# Side-chain swaps in a minibinder against bacterial thioredoxin

The target was bacterial thioredoxin: MASPNVIEFSETNFSQEVASGTLVVADFWAPWCGPCRQLSPVIDKIADQYAGKVKVGKVNVDENMELATKYDVATIPRIMLFKGNDQPIFLHVGTIDPTSLTKVIDQNI

The starting minibinder was: SKKRRYYKEGKILLRMIKNNYDDMDEDDIREAIEAFDRLLNRIRGKISERDFEEAKEELREKFGDFYDDVMDELRR

The two are predicted to dock like this:
């Protein structure tokens, strides 16, 4: 079901992961969010496609409200990309198809 | 500064719930209310009583009697 390549981001590892220098794709989601569930297969596919090249993961906002608040995530699902520091280089609100997300990822590797 | 952060967390979660309301079934709404209750319990005493009650009322206005039913179950 869930891809083993999808990282569980949390307040304990997020800062280190986004500072690593490897491109990070973060999906901010909640269990009660229908569209978030629709996005899950797309995130799985992207994580598999970029395994070893890009860190792809999810932030469960119910468990990580400090992170959600830090980035003013008031609408979910929310896709953010990070590379080398904690300021996102890309923001997308709502679902996104794999082709569109792949395009953005390839532009920032 | 901590008080303002906790208040902001409450407002952000409320906005997330409100923004997703139309896509939520009954189980989703229950789970969202439970997530909100967990947040409120974490921040109780760290924000003003007025802000605490206002946050609860905004959620109650959105979900009506169902909110009260969920909260009664959680208090059991």
């Amino acid at each position: 079901m869930a891809s083993p390549n999808v990282i569980e981001f949390s307040e304990t590892n997020f800062s280190q992961e986004v500072a690593s220098g490897t491109l990070v794709v973060a999906d901010f989601w909640a269990p009660w969010c229908g569209p978030c569930r629709q996005l899950s297969p797309v995130i799985d596919k992207i994580a598999d496609q970029y395994a070893g090249k890009v860190k792809v993961g999810k932030v469960n906002v119910d468990e990580n409200m400090e992170l959600a608040t830090k980035y003013d995530v008031a609408t979910i699902p929310r896709i953010m990309l990070f590379k080398g520091n904690d300021q996102p280089i890309f923001l997308h609100v709502g679902t996104i198809d794999p082709t569109s997300l792949t395009k953005v990822i390839d532009q920032n590797i | 500064s901590k008080k303002r952060r906790y208040y902001k967390e409450g407002k952000i979660l409320l906005r997330m719930i409100k923004n997703n309301y139309d896509d939520m079934d009954e189980d989703d709404i229950r789970e969202a209310i439970e997530a909100f209750d967990r947040l409120l319990n974490r921040i109780r005493g760290k924000i003003s009583e007025r802000d605490f009650e206002e946050a609860k009322e905004e959620l109650r206005e959105k979900f009506g009697d169902f909110y009260d039913d969920v909260m009664d179950e959680l208090r059991r």

All structures and effects on binding described here are a model's predictions, presumably reasonable but never measured.

## 1. K2→R

Given K2→R, binding to the target was predicted to stay about level. Neither side chain made a lasting target contact from the binder's N-terminal loop, and both carried the same charge. Binder E9 came close to the like-charged target E66, at no evident cost. The starting design was retained.

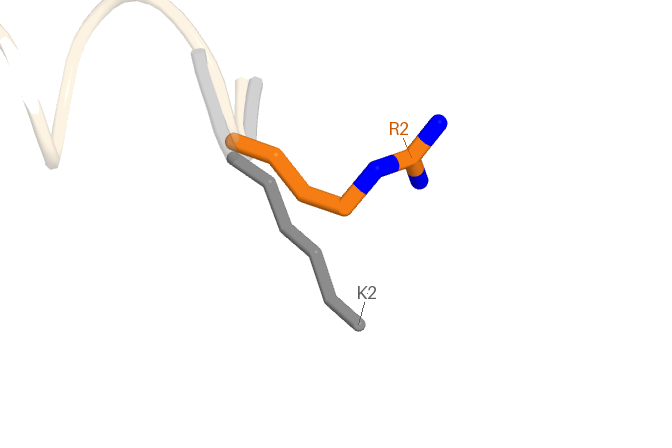
K2→R, with the old side chain gray and the new one orange; target residues, blue in the close-ups, are too distant to appear here. Throughout, dashed lines are the polar contacts of just the one model drawn; the text follows the consensus of the predictions, so the two can differ.

## 2. A32→W

With A32→W in the binder, the complex was expected to be less stable. The alanine, in helix 2, lay against the target's W32. The new tryptophan touched the same residue and gained no other partner, while binder E9 lost contact with target T69. The larger ring probably fitted this spot poorly, and the swap was dropped.

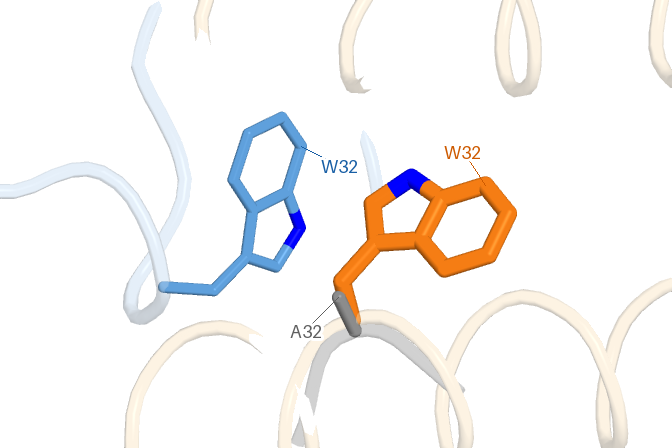
The binder's A32→W beside the target's own W32.

## 3. E9→K/N20→Y/A32→S

The model's verdict on E9→K/N20→Y/A32→S was greatly impaired binding. Originally, binder E9 rested on target M65 and T69, binder N20 and A32 touched target W32, and N20 also hydrogen-bonded to the backbone of target I76. The candidate could not be placed reliably on the target, so its contacts were unknown and no single swap could be blamed. It was discarded.

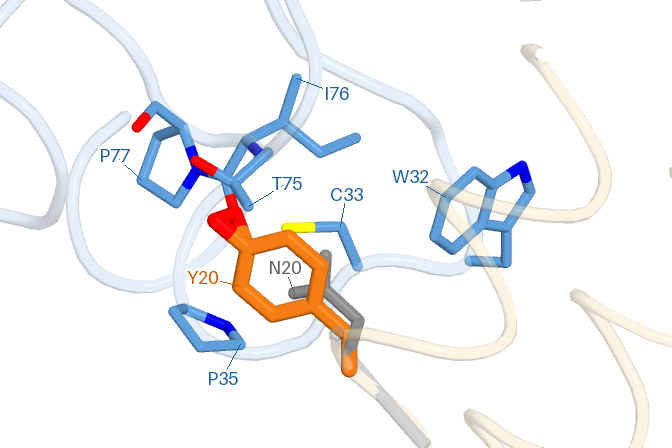
N20→Y among target W32, C33, P35, T75, I76 and P77.

## 4. L13→D

Where L13→D was made, predicted affinity fell sharply. The leucine in helix 1 had made a nonpolar contact with target M65, whereas the aspartate variant yielded no trustworthy bound arrangement. Burying a carboxylate against methionine costs hydration and offers no countercharge, which plausibly explained the loss. Leucine stayed.

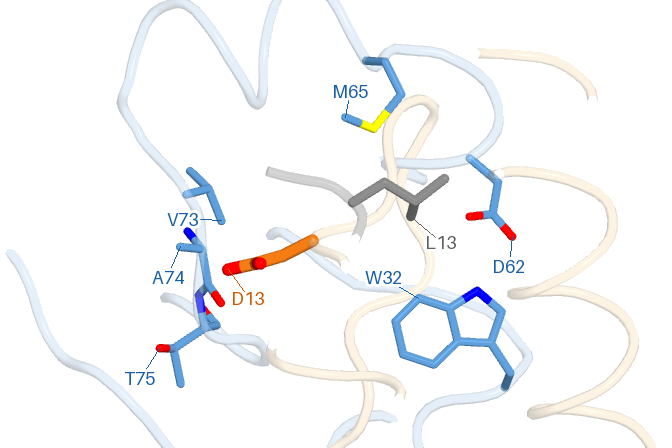
L13→D, overlaid on the earlier design's pose, with target W32, D62, M65, V73, A74 and T75.

## 5. R5→N

Upon R5→N, the complex was predicted to form more readily. The arginine, in the binder's N-terminal loop, had formed a salt bridge with target E66. Asparagine made no persistent contact, but the neighbouring binder R4 took over the bridge and lay against E66, and binder L39 reached target M65. The benefit therefore seemed indirect, arising from how other side chains settled. This candidate became the best design so far.

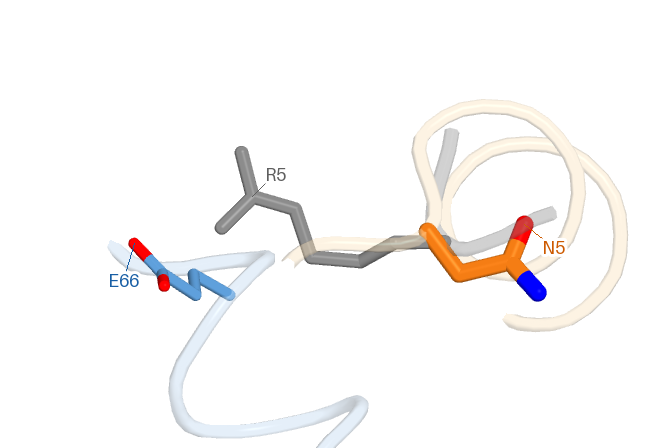
R5→N near target E66.

## 6. L13→I/N20→Y/A32→S

L13→I/N20→Y/A32→S appeared, in the model, to impair binding severely. The swaps affected the binder residues that met target M65, W32 and the I76 backbone, and no dependable complex emerged. N20→Y and A32→S had also appeared together in candidate 3, which cast suspicion on the pair without separating them or clearing the isoleucine. None was kept.

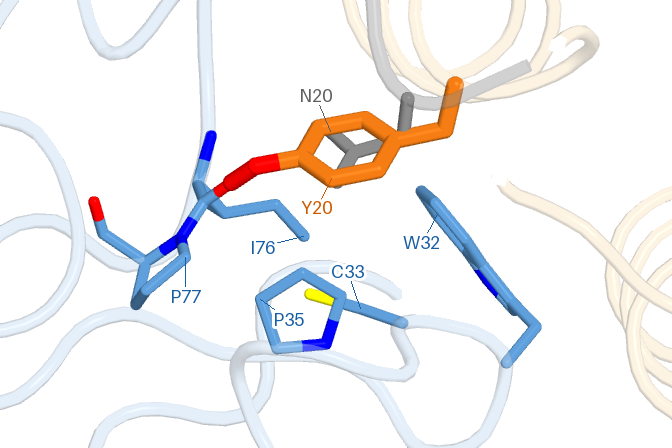
N20→Y with target W32, C33, P35, I76 and P77.

## 7. A32→I

Given A32→I, computed binding dropped steeply. The binder's alanine had sat against target W32, but with isoleucine the binder had no credible placement. A β-branched side chain carries its bulk close to the helix backbone and may have crowded the target's ring. Size alone could not explain the result, since the larger tryptophan had done less harm. Alanine was retained.

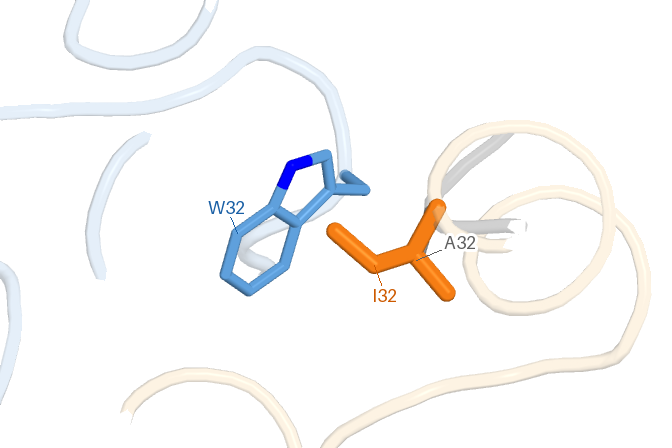
A32→I next to target W32.

## 8. K8→M/N20→V/E31→H

Once the binder acquired K8→M/N20→V/E31→H, the complex was expected to be about as stable as before. Methionine only grazed target T69, on which the lysine had rested. Valine gave up the hydrogen bond to target I76 but touched target W32 and C33, and histidine kept target W32 while losing P31.

Elsewhere, binder L13 gained contact with target W32 as binder M16 lost it, and binder R38 formed a salt bridge with target D62. Gains and losses may have cancelled, and the swaps were not adopted.

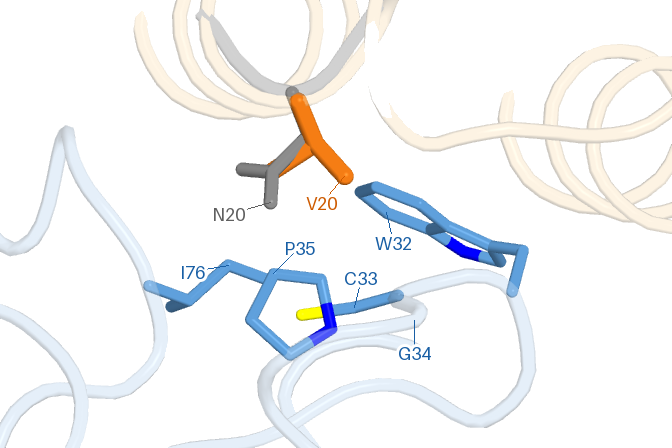
N20→V with target W32, C33, G34, P35 and I76.

## 9. E9→A/A35→K/R42→K

For E9→A/A35→K/R42→K, the model returned much weaker binding. Binder E9 had lain along the target helix bearing M65 and T69, while in helix 2 binder A35 met target D62 and binder R42 brushed it. Lysine at position 35 might seem a natural partner for that aspartate, but the complex was too uncertain to reveal any new contact or identify the harmful swap. The candidate was set aside.

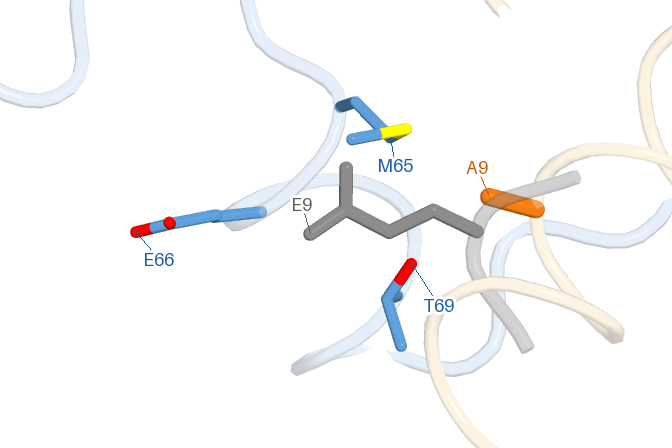
E9→A facing target M65, E66 and T69.

## 10. E31→L/L39→F/M71→I

Where E31→L/L39→F/M71→I was introduced, modelled affinity climbed. In helix 2, binder E31 had touched target P31 and W32. Leucine touched only W32, but offered a nonpolar surface that probably suited the indole ring better. Binder F39 met target M65 as the leucine had, and position 71, in helix 4, stayed out of contact. Binder I12 lost target A74. Credit could not be assigned to one swap, and all three entered the best design so far.

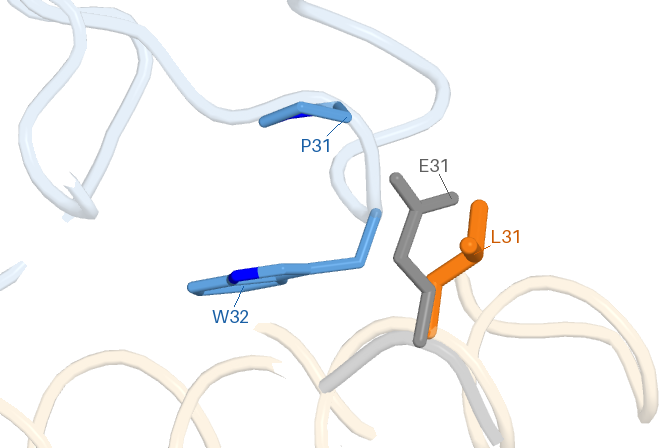
E31→L beside target P31 and W32.

## 11. I12→T/M16→I/K18→M

Upon I12→T/M16→I/K18→M, all in helix 1, the complex was computed to form about as readily. Binder position 12 left target M65 for A68 and T69, hydrogen-bonding to the latter. Position 16 kept target W32, V61, A74 and I76 and exchanged M65 for V73, while position 18 remained off the interface.

Binder R4 gained a salt bridge with target E11, binder E9 lost target T69, and binder N19 traded its hydrogen bond with target T75 for simple contact. The rearrangement brought no clear advantage and was not carried forward.

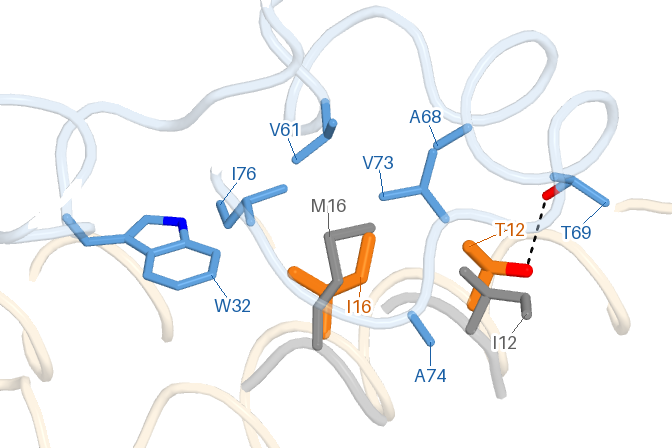
M16→I and I12→T with target W32, V61, A68, T69, V73, A74 and I76.

## 12. A55→L

A55→L appeared to improve predicted binding. Neither residue at this helix 3 position made steady contact with the target, so the interface contacts did not explain the gain. Leucine may have steadied the binder's own fold, although that was conjecture. The swap joined the best design so far.

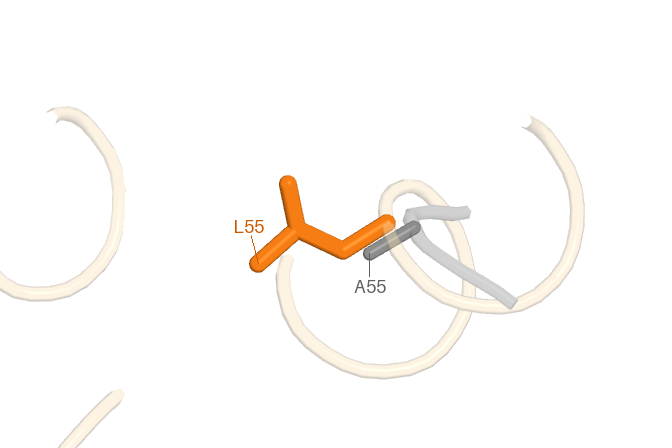
A55→L, with no target residue near enough to be drawn.

## 13. F39→L

Given the reversal F39→L, binding was predicted to hold roughly level. Both side chains lay against target M65, and binder I12 picked up a contact with target D72. An aromatic ring thus seemed unnecessary here, which hinted that the gain in candidate 10 owed more to its other swaps. Phenylalanine stayed in place.

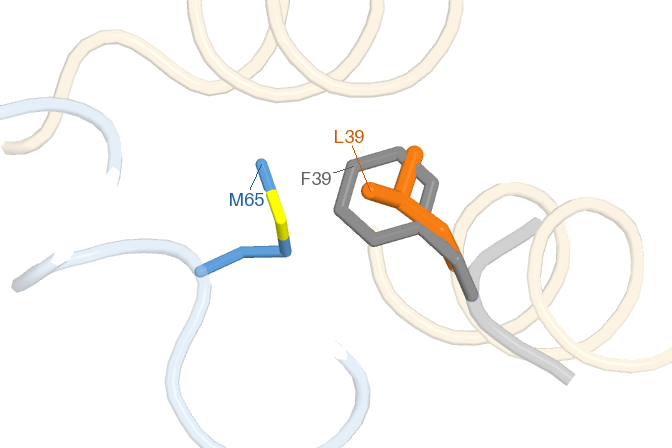
F39→L against target M65.

## 14. K8→R/E9→K/D23→L

With K8→R/E9→K/D23→L, the complex was expected to be far less stable. Binder positions 8 and 9 both lost target T69, although K9 still touched target M65 and E66. In the loop after helix 1, leucine only skimmed target P35, where the aspartate had rested. The salt bridges from binder R4 and R15 to target E66 and D72, respectively, also vanished. Any attraction between the new lysine and target E66 was apparently outweighed, and the candidate was rejected.

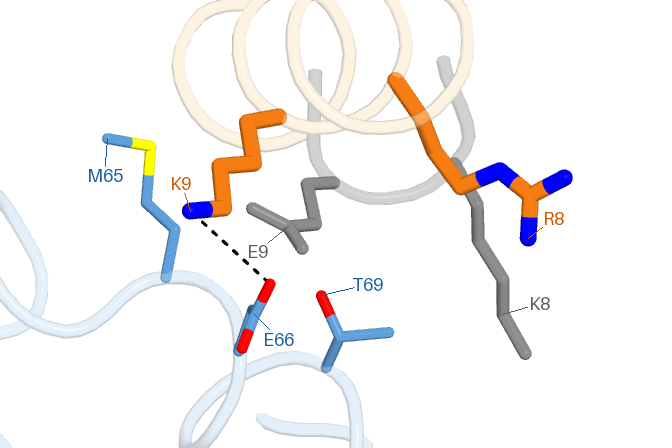
E9→K and K8→R opposite target M65, E66 and T69.

## 15. I17→Y

The prediction for I17→Y was impaired binding. Both residues touched target W32 from helix 1, but contacts shifted farther along the chain. Binder R4 lost target E66, binder K8 lost target T69, and binder E9 sat close to the like charge of E66. New contacts from binder I12 to target T69 and D72 did not make up the difference. The bulkier ring may have nudged the helix, and isoleucine was kept.

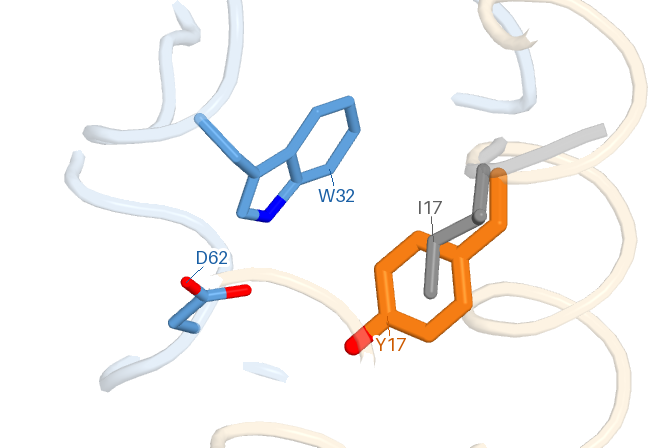
I17→Y with target W32 and D62.

## 16. S1→D/R4→Y/D28→Y

Where S1→D/R4→Y/D28→Y was made, computed affinity plunged. Binder position 1 had no lasting contact in either form. Binder Y4 touched and hydrogen-bonded to target E66, and binder Y28, in helix 2, lay against target W32, G34 and R37. Neither neutral ring could preserve the former salt bridges to E66 and R37.

The bridge from binder R15 to target D72 disappeared too, as did the packing of binder E9 on target E66 and of binder N20 on target I76. Lost charge pairing was a likely cause, though no swap was isolated. The candidate was dropped.

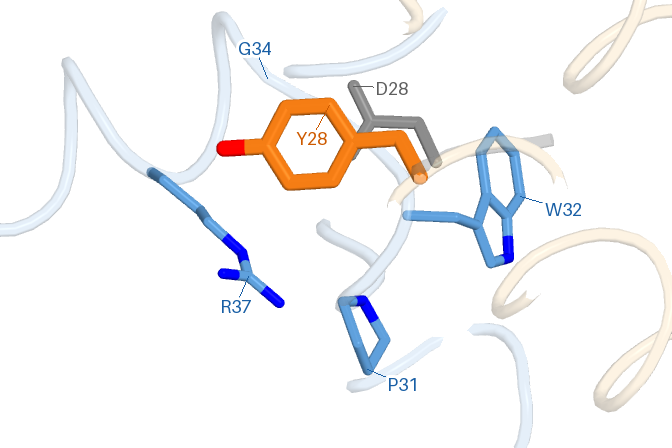
D28→Y among target P31, W32, G34 and R37.

## 17. R15→P

Upon R15→P, the complex was predicted to form less readily. Arginine had paired with target D72 and rested on A74, whereas proline scarcely reached A74. Binder N19, a turn along helix 1, lost its hydrogen bonds to target T75 and the A74 backbone, and binder E9 lost target E66. Proline lacks both a charge and a backbone amide hydrogen, so it probably distorted the helix besides removing the bridge. Arginine remained.

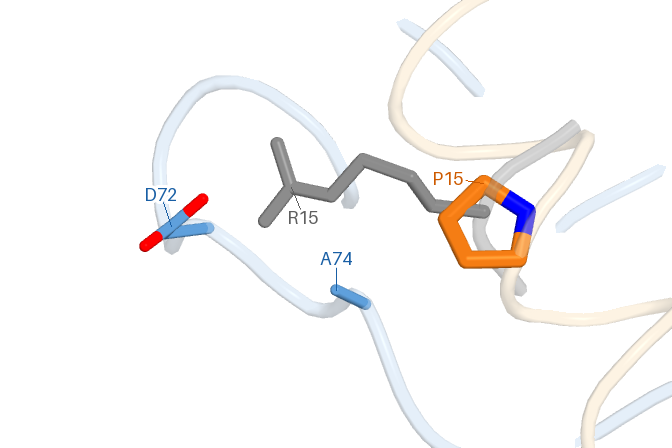
R15→P near target D72 and A74.

## 18. R4→K/E9→V/A32→M

R4→K/E9→V/A32→M appeared to weaken modelled binding. Lysine kept the arginine's charge but not its bridge to target E66. Valine retained target M65 and T69 while losing E66, and methionine touched target W32 as alanine had. Binder I12 and N20 no longer nestled against target M65 and I76, respectively, and binder R15 lost its bridge to target D72. The swaps' effects could not be separated, and none was adopted.

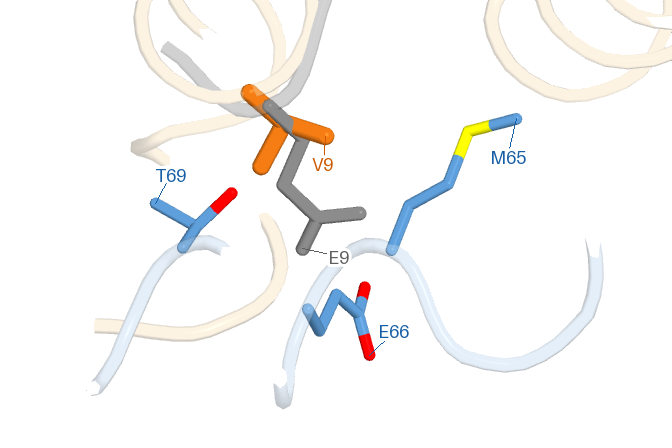
E9→V alongside target M65, E66 and T69.

## The resulting design

The best design overall was candidate 12, which carried R5→N/E31→L/L39→F/A55→L/M71→I: SKKRNYYKEGKILLRMIKNNYDDMDEDDIRLAIEAFDRFLNRIRGKISERDFEELKEELREKFGDFYDDVIDELRR

It was predicted to bind far better than the starting design, and its interface was modelled with confidence.

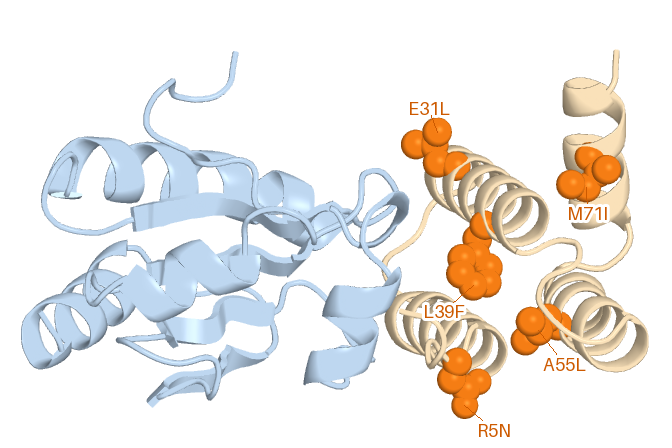
The whole final complex, with the target pale blue, the binder pale orange and the side chains that differ from the start as orange spheres.

## What this thioredoxin wants from a binder

The predictions favored largely nonpolar cover for target W32 and M65. Binder M16 spanned both and also reached target V61, A74 and I76. Binder I17, M24, L31 and A32 gathered around W32, while binder I12, L13 and F39 met M65. Leucine served about as well as phenylalanine at position 39, and isoleucine at 16 was tolerated alongside other swaps.

Around this centre, they favored complementary charges: binder R4 with target E66, binder R15 with target D72, and binder D28 with target R37. The amides of binder N19 and N20 hydrogen-bonded to the target's A74–I76 stretch, although valine at 20 was tolerated in one combination. Binder N5 and L55 helped without steady target contacts of their own.

The predictions argued against aspartate at binder position 13, proline at 15, tyrosine at 17, and isoleucine or tryptophan at 32, where no candidate with a replacement matched alanine. Candidates that replaced binder E9 or R4, or paired Y20 with S32, also fared worse, but those warnings were less certain because the swaps always came in groups.